User: The target is the heat shock protein Hsp15 from Alphaproteobacteria.

Target sequence: MSAPNPQGETIRLDKWLWFTRFFKSRSIAGQVCKAGKVRVSGTKVTKPSHALRVGDVLTFPAGNQLHVVRVLALGERRGPATEARTLFEQVEEPQRLAPPPDAKPPGARRPKGAGRPTKRERRQMDQLKDS

Starting antibody Fv, with heavy (HC) and light (LC) chains each numbered sequentially: VH: EVKLEESGGGLVQPGGSMKLSCVASGFSLGNYAMNWVRQSPEKGLEWVAEIDSKIYNFGTHYAESVKGRFTISRDDSKSSVYLQMNNLRPEDTGIYYCTRDPVSDKHYWGQGTLVTVSA VL: DIVLTQSPASLAVSLGQRATISCRASESLDRNGRKLLNWFQQKPGQPPKLLIYSMYYRKSGVPARFSGSGSGTDFSLNIHPMEEDDIAMYFCQQGKSDRRTFGGGTKLEIK

Folding the sequences together gives this model.
């Protein structure tokens, strides 16, 4: 029951992340890849040129969230948002990333527990670190 | 468990106004585009309006038949999507469903709320 | 807008036999190597529910007796073998255009 997937058809990882509008530019998408922030089907990838196929599952940070998406189509262009979101589906509920360690809480004093990620957010961050 | 629960339907006269609500549970609403689709015996299923997720800047889109009269909105802190319907016409009569995009393995529909526009 | 024409409007099929429902689009639904035609089932008193998306992906929990086929402008939903639980209305829907459209529906009954 897997849907037909043309063997050998691929797209560059950075280009796909740009087509989906997860990132404003291909250069930014490439920087995220080079930083080791992207996993493809469980494997950390660092090359922006990594060959991405329909059915691959990506884990990556974007917009203060950790995304886990399945590639539904490779795309032909960076189209409008309505076209862009047809290229993928969420596999897991996106989780908010923890604030940077140096972030100050509102007010003059740091509340107890401020800035610590929840257990769920920590698992997502750990997944990123492993990539 | 993902649930979408519509409310706010009822009987309204032509020219009147009504606001529909859709409360989402089991997922973080802000991460998803959301839609209203309506159903009537005469027109069948008809897409009405869409509001994009935060990553797509909450962009809105409307069917031509409702543009200028209907406004879709969302309040992610209340896990809710709304449809404000103004200047209602008899042809707006139908069951209004809230749905979660994209149409893929995790596509969900609410149970619907009936809107009747009749003199 | 993309017009979807379903046929037949009503279909009666004996238990264990094949039911075939057609959907024709006013323009090709191919985009990016995908066939952007979806199938929904609606039982009385219930909302529609997704069966098949992008012509050939079954939604989780949908039995293997449901399958989609087609390309371009001509698509079919096949149900084989027909079971009593399959009595419902069936709708095709295109996801290519921002202005999504649905077919008029097909009522499927047991002969």
């Amino acid at each position: 029951m897997s849907a037909p997937n043309p063997q050998g058809e691929t797209i560059r990882l950075d280009k796909w992340l740009w087509f989906t509008r997860f990132f404003k530019s291909r250069s930014i998408a490439g920087q995220v890849c080079k930083a080791g922030k992207v996993r493809v089907s469980g494997t950390k990838v660092t090359k922006p040129s990594h060959a991405l196929r329909v059915g691959d599952v990506l884990t990556f940070p974007a917009g203060n969230q950790l995304h886990v998406v399945r590639v539904l189509a490779l795309g032909e262009r960076r189209g409008p948002a309505t076209e862009a979101r047809t290229l993928f589906e969420q596999v897991e509920e996106p989780q908010r990333l923890a604030p940077p360690p140096d972030a100050k809480p509102p007010g003059a004093r740091r509340p107890k527990g401020a800035g610590r990620p929840t257990k769920r957010e920590r698992r997502q961050m750990d997944q990123l670190k492993d990539s | 468990e993902v649930k979408l629960e519509e409310s706010g339907g009822g009987l309204v006269q032509p020219g009147g106004s009504m606001k529909l609500s859709c409360v989402a549970s089991g997922f973080s609403l802000g991460n998803y585009a959301m839609n209203w689709v309506r159903q009537s015996p005469e027109k069948g299923l008809e897409w009405v309006a869409e509001i994009d997720s935060k990553i797509y800047n909450f962009g809105t889109h409307y069917a031509e038949s409702v543009k200028g009269r209907f406004t879709i909105s969302r309040d992610d802190s209340k896990s809710s999507v709304y449809l404000q319907m103004n200047n209602l016409r008899p042809e707006d009569t139908g069951i209004y469903y809230c749905t979660r995009d994209p149409v893929s393995d995790k596509h969900y529909w609410g149970q619907g709320t009936l809107v009747t526009v009749s003199a | 807008d993309i017009v979807l024409t379903q046929s037949p409007a009503s279909l009666a099929v004996s238990l264990g036999q094949r039911a075939t429902i057609s959907c024709r689009a006013s323009e090709s639904l191919d985009r990016n190597g995908r066939k952007l035609l979806n199938w929904f089932q609606q039982k009385p008193g219930q909302p529609p529910k997704l069966l098949i998306y992008s012509m050939y992906y079954r939604k989780s929990g949908v039995p293997a007796r449901f399958s989609g086929s087609g390309s371009g402008t001509d698509f079919s939903l096949n149900i084989h073998p027909m079971e009593e639980d399959d009595i419902a209305m069936y709708f095709c829907q295109q996801g290519k255009s921002d202005r999504r459209t649905f077919g008029g529906g097909t009522k499927l009954e047991i002969k």

Reply: All structures and effects on binding here are computed predictions, not measurements.

User: I'm worried LC Asn32Ser might wreck binding. Should I be?

Reply: No, predicted binding stays about the same. In CDR-L1, Asn32 lies against the target's Gly75 and hydrogen-bonds to the backbone of Glu76. Serine also touches Gly75 and bonds to Glu76, now through its own backbone, so either small polar residue seems to fit. The starting design remains the template, the best so far, on which the next substitution is made.

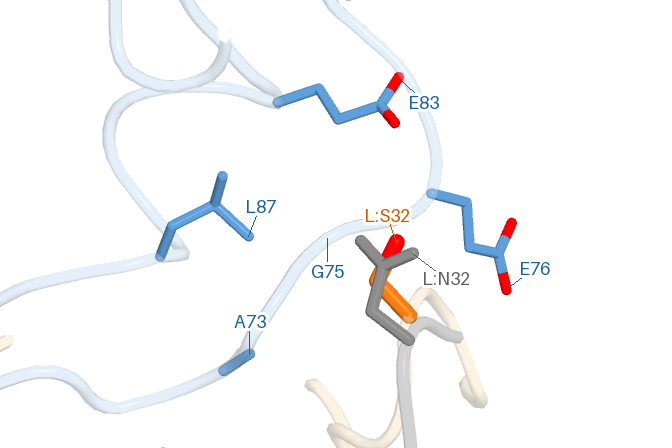
LC Asn32Ser near the target's Gly75 and Glu76, with the old side chain gray, the new one orange and target residues blue. Here and below, any dashes link polar atoms that lie close in one sampled model; the text follows the consensus of the predictions, so the two can differ.

User: Does HC Ser104Gly weaken binding?

Reply: Yes, it is predicted to. Ser104, in CDR-H3, touches and hydrogen-bonds to the target's Glu89. With glycine, no reliable pose emerges. Removing the side chain may loosen the loop, but that is only an inference. Serine stays.

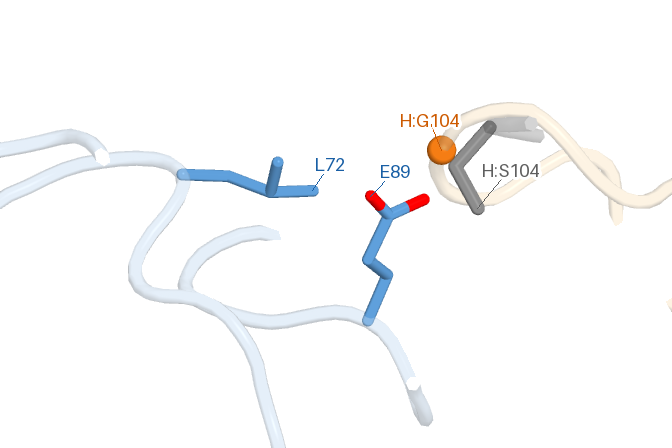
HC Ser104Gly with the target's Leu72 and Glu89.

User: Any binding penalty from HC Tyr56Trp?

Reply: Yes, a predicted penalty. Tyr56, in CDR-H2, nestles among the target's Arg21, Ala81, Ala84 and Arg85 and hydrogen-bonds to the backbone of Thr20. The tryptophan design cannot be placed with confidence. Its larger ring, which lacks a hydroxyl, may not suit that niche, and the template keeps tyrosine.

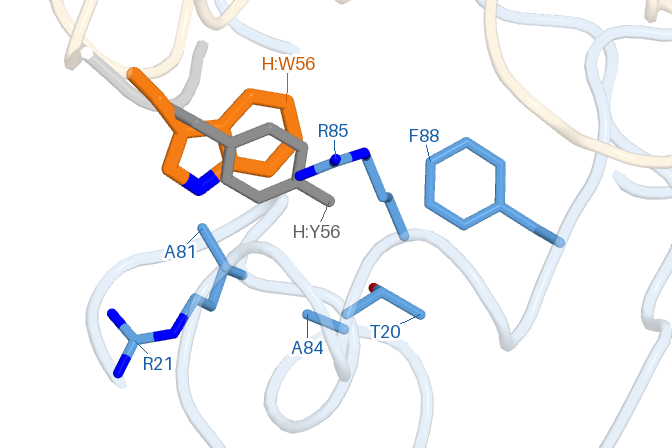
HC Tyr56Trp laid onto the template's pose, near the target's Thr20, Arg21, Ala81, Ala84 and Arg85.

User: Should I worry about HC Asp52Arg?

Reply: Yes, binding is predicted to worsen. Asp52, in CDR-H2, forms a salt bridge with the target's Arg85, as does HC Glu50. The arginine design has no dependable pose, plausibly because a positive charge now faces another positive charge. Aspartate is retained.

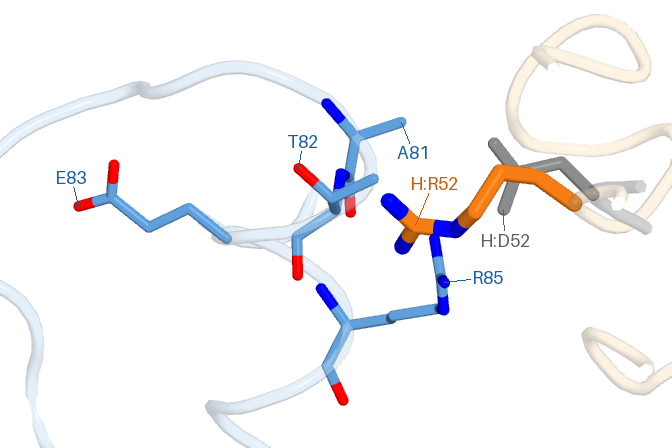
HC Asp52Arg laid onto the template's pose, near the target's Thr82 and Arg85.

User: Does LC Tyr57Leu weaken binding?

Reply: No, it strengthens predicted binding. Tyr57, in CDR-L2, only grazes the target's Val54 and Leu72, and leucine makes no consistent contact. Elsewhere, LC Tyr53 settles against the target's Glu89 while HC Ser104 loses its hydrogen bond to it. The contacts offer no clear reason for the gain. This design becomes the template.

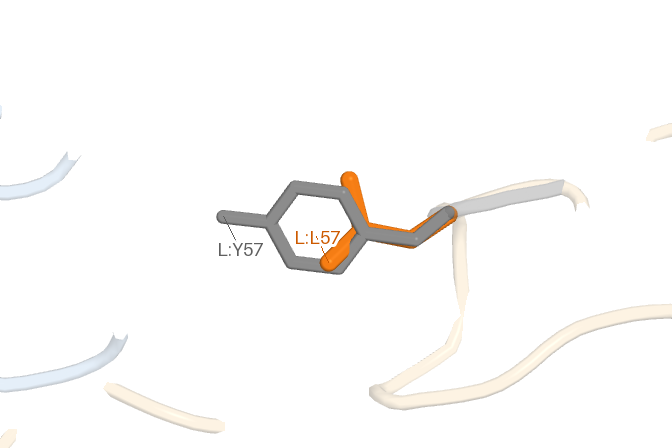
LC Tyr57Leu, with the old binder laid onto the new pose and no target residue close enough to draw.

User: Is there a binding penalty from HC Ser104Asn?

Reply: Yes, the predictions show one. Asparagine rests against the target's Glu89 just as serine does in this template, so the contacts don't explain the loss. Since glycine also fares worse, serine may simply be the size this part of CDR-H3 accommodates best. It stays.

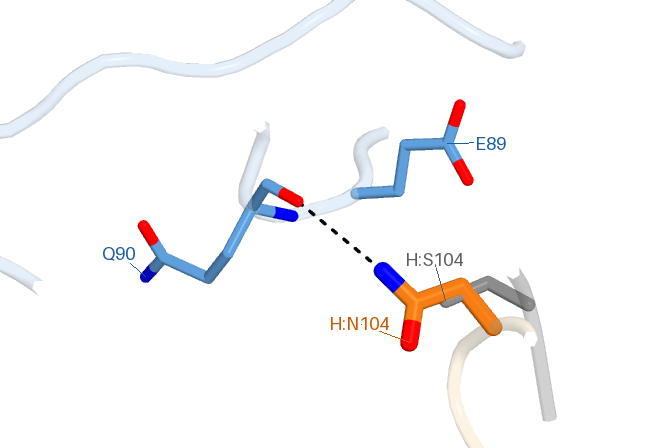
HC Ser104Asn beside the target's Glu89 and Gln90.

User: I'm worried HC Ile55Leu might hurt binding. Should I be?

Reply: No, it is expected to enhance it. Both side chains lie against the target's Phe22, a natural partner for a hydrophobic residue. Leucine branches farther from the backbone, which may seat CDR-H2 more comfortably. HC Tyr32 also gains a hydrogen bond to the target's Gln90, and LC Tyr56 now touches the target's Ser2. Leu55 joins LC Leu57 in the template.

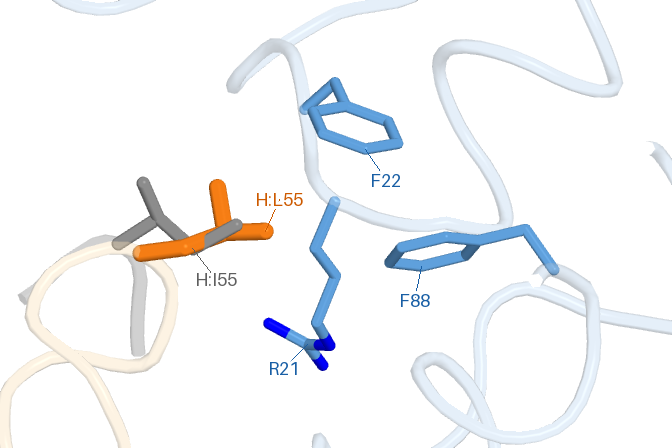
HC Ile55Leu near the target's Arg21, Phe22 and Phe88, with the old binder laid onto the new pose.

User: Does HC Tyr32Ile weaken binding?

Reply: Yes, in the predictions it does. Tyr32, in CDR-H1, packs against and hydrogen-bonds to the target's Gln90 and Glu93. Isoleucine only brushes Gln90 and Pro94. The pose shifts, and HC Ser28 and Asn31 lose their hydrogen bonds to Glu93, finding the target's Gln65 and His67 instead. This polar patch seems to need tyrosine's reach and hydroxyl, so tyrosine remains.

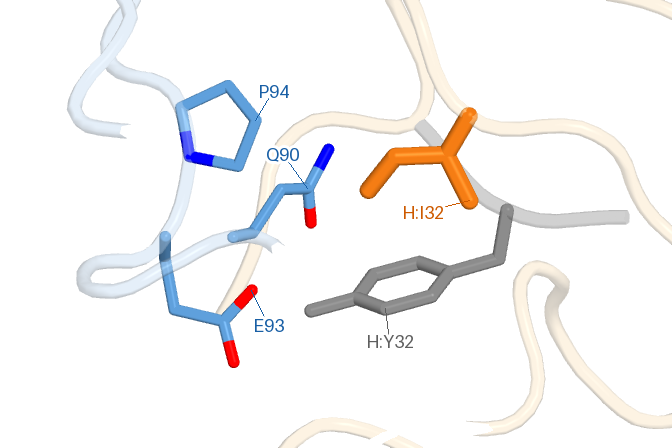
HC Tyr32Ile with the target's Gln90, Glu93 and Pro94.

User: Any binding penalty from HC Tyr56Ser?

Reply: Yes, a large predicted one. Serine has a hydroxyl but is too short to stand in for tyrosine: the bond to the target's Thr20 and the packing against Arg21, Ala84 and Arg85 vanish, leaving a faint touch on Ala81. The pose moves, and CDR-H1 loses hydrogen bonds to the target's Gln90 and Glu93. A new salt bridge from HC Arg100 to Glu93 evidently cannot compensate. The template is unchanged.

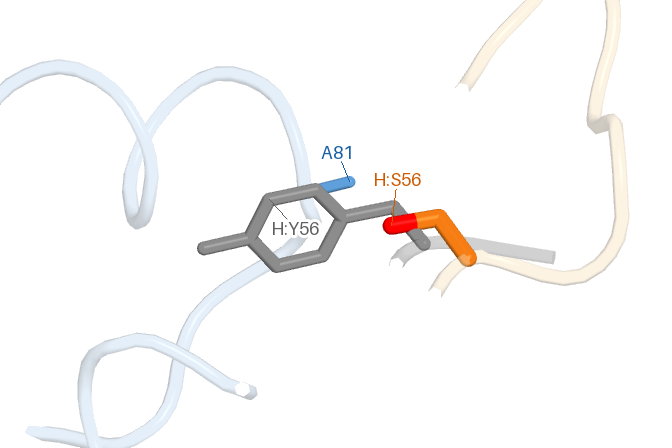
HC Tyr56Ser near the target's Ala81, with the old binder laid onto the new pose.

User: And on the other chain, should LC Tyr56His worry me?

Reply: Yes, modelled binding gets worse. This CDR-L2 tyrosine leans on Ser2 at the target's N-terminus, whereas histidine hardly reaches Met1. HC Tyr32 also loses its bond to the target's Gln90. The smaller, more polar ring may give less support, though chain ends are often mobile, which makes that explanation tentative. Tyrosine is kept.

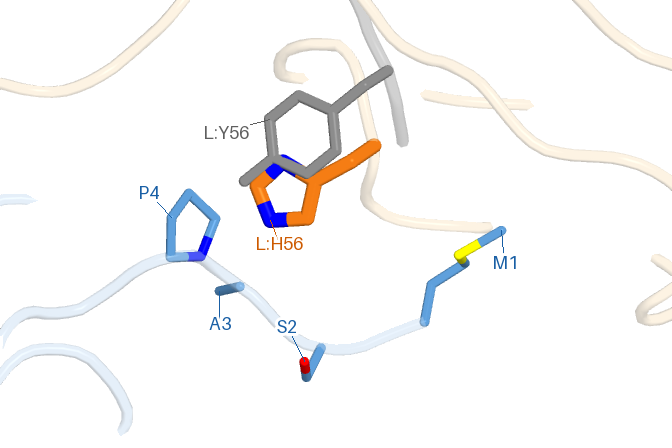
LC Tyr56His beside the target's Met1, Ser2, Ala3 and Pro4.

User: Does LC Arg34Leu weaken binding?

Reply: No, it greatly strengthens predicted binding. Arg34, in CDR-L1, lies across the target's Leu72 and Ala73 and hydrogen-bonds to the backbone of Thr86. Leucine gives up that bond but packs against Leu72, Ala73 and Thr86, and LC Leu36 also meets Thr86. This largely nonpolar patch probably prefers a compact hydrophobic group to a long, charged one. Farther away, HC Asn31 gains a backbone hydrogen bond to the target's Gln90, while HC Tyr32 loses its bond to Glu93 and LC Tyr56 leaves Ser2. Leu34 goes into the template.

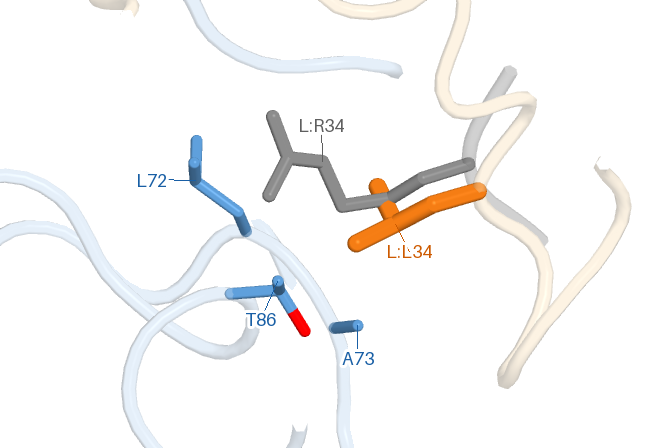
LC Arg34Leu with the target's Leu72, Ala73 and Thr86.

User: Does HC Tyr56Arg carry a binding penalty?

Reply: Yes, a heavy one is predicted. Arginine preserves the hydrogen bond to the target's Thr20 backbone and still touches Arg85, but loses the packing against Arg21, Ala81 and Ala84. It also brings a positive charge near the target's arginines. Taken with tryptophan and serine, this suggests the niche needs a neutral ring of tyrosine's size, and that the hydrogen bond alone is not enough. Tyrosine stays.

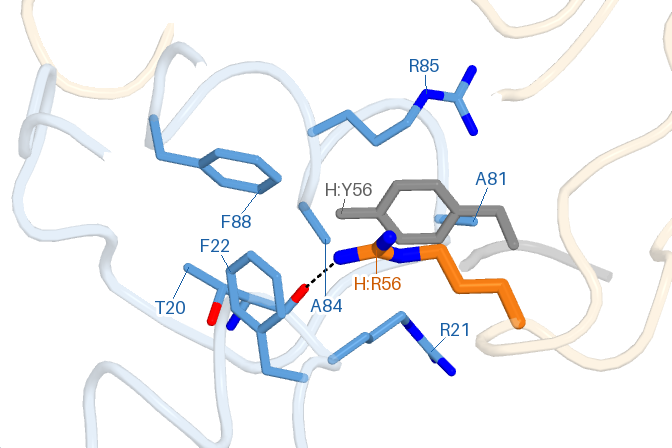
HC Tyr56Arg among the target's Thr20, Arg21, Ala81, Ala84 and Arg85.

User: I'm worried that going back with LC Leu57Tyr might damage binding. Should I be?

Reply: No, it seems to leave predicted binding about where it is. Leucine has no steady partner, and the restored tyrosine touches the target's Ala3 and Leu72 to no evident benefit. Leucine's earlier advantage may therefore depend on the rest of the design. The template keeps it.

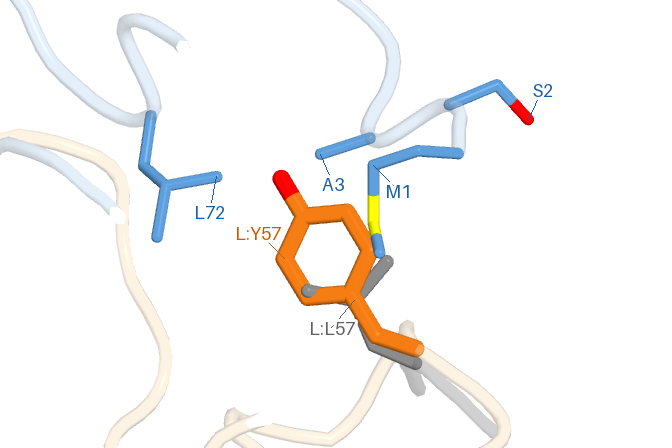
LC Leu57Tyr near the target's Ala3 and Leu72.

User: Does HC Leu55Trp weaken binding?

Reply: Yes, it is expected to. Tryptophan keeps leucine's contact with the target's Phe22 and spreads onto Ala62, Gly63 and His67. However, HC Ser28 and Asn31 lose their hydrogen bonds to the target's Glu93, and Asn31 loses the one to Gln90, although HC Tyr32 regains its bond to Glu93. The bulky ring may cover more surface at the expense of CDR-H1's fit. Leucine remains.

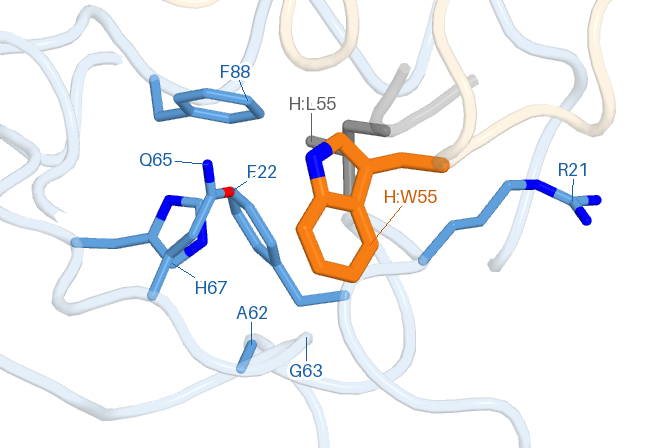
HC Leu55Trp with the target's Phe22, Ala62, Gly63 and His67.

User: Which design is best overall?

Reply: The one carrying HC Ile55Leu and LC Arg34Leu/Tyr57Leu. Its interface is confidently modelled, and its predicted binding is far better than the starting design's.

Final sequences: VH: EVKLEESGGGLVQPGGSMKLSCVASGFSLGNYAMNWVRQSPEKGLEWVAEIDSKLYNFGTHYAESVKGRFTISRDDSKSSVYLQMNNLRPEDTGIYYCTRDPVSDKHYWGQGTLVTVSA VL: DIVLTQSPASLAVSLGQRATISCRASESLDRNGLKLLNWFQQKPGQPPKLLIYSMYLRKSGVPARFSGSGSGTDFSLNIHPMEEDDIAMYFCQQGKSDRRTFGGGTKLEIK

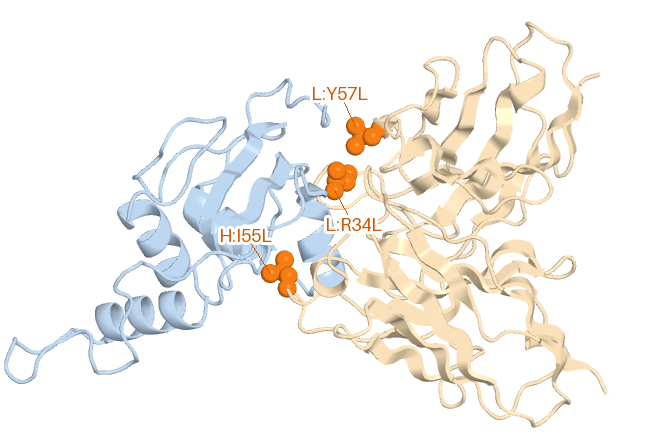
The whole final complex, with the target pale blue, the binder pale orange and side chains that differ from the start as orange spheres.

User: What does this target want from a binder?

Reply: The predictions favor tyrosine at HC 56, filling the niche formed by the target's Thr20, Arg21, Ala81, Ala84 and Arg85, with acidic residues facing Arg85 from HC 52 and, though it is never varied, HC 50. They favor leucine on the nonpolar patches: at LC 34 against Leu72, Ala73 and Thr86, which brings the largest gain, and at HC 55 against Phe22. The target's Gln90 and Glu93 call for hydrogen-bonding partners in CDR-H1, especially HC Tyr32.

At the margins, the predictions prefer serine at HC 104 and tyrosine at LC 56, while LC 32 accepts asparagine or serine and LC 57 ultimately accepts leucine or tyrosine. They argue against arginine at HC 52 or 56 near the target's Arg85, tryptophan at HC 55 or 56, and shrinking the tyrosines at HC 32 and 56.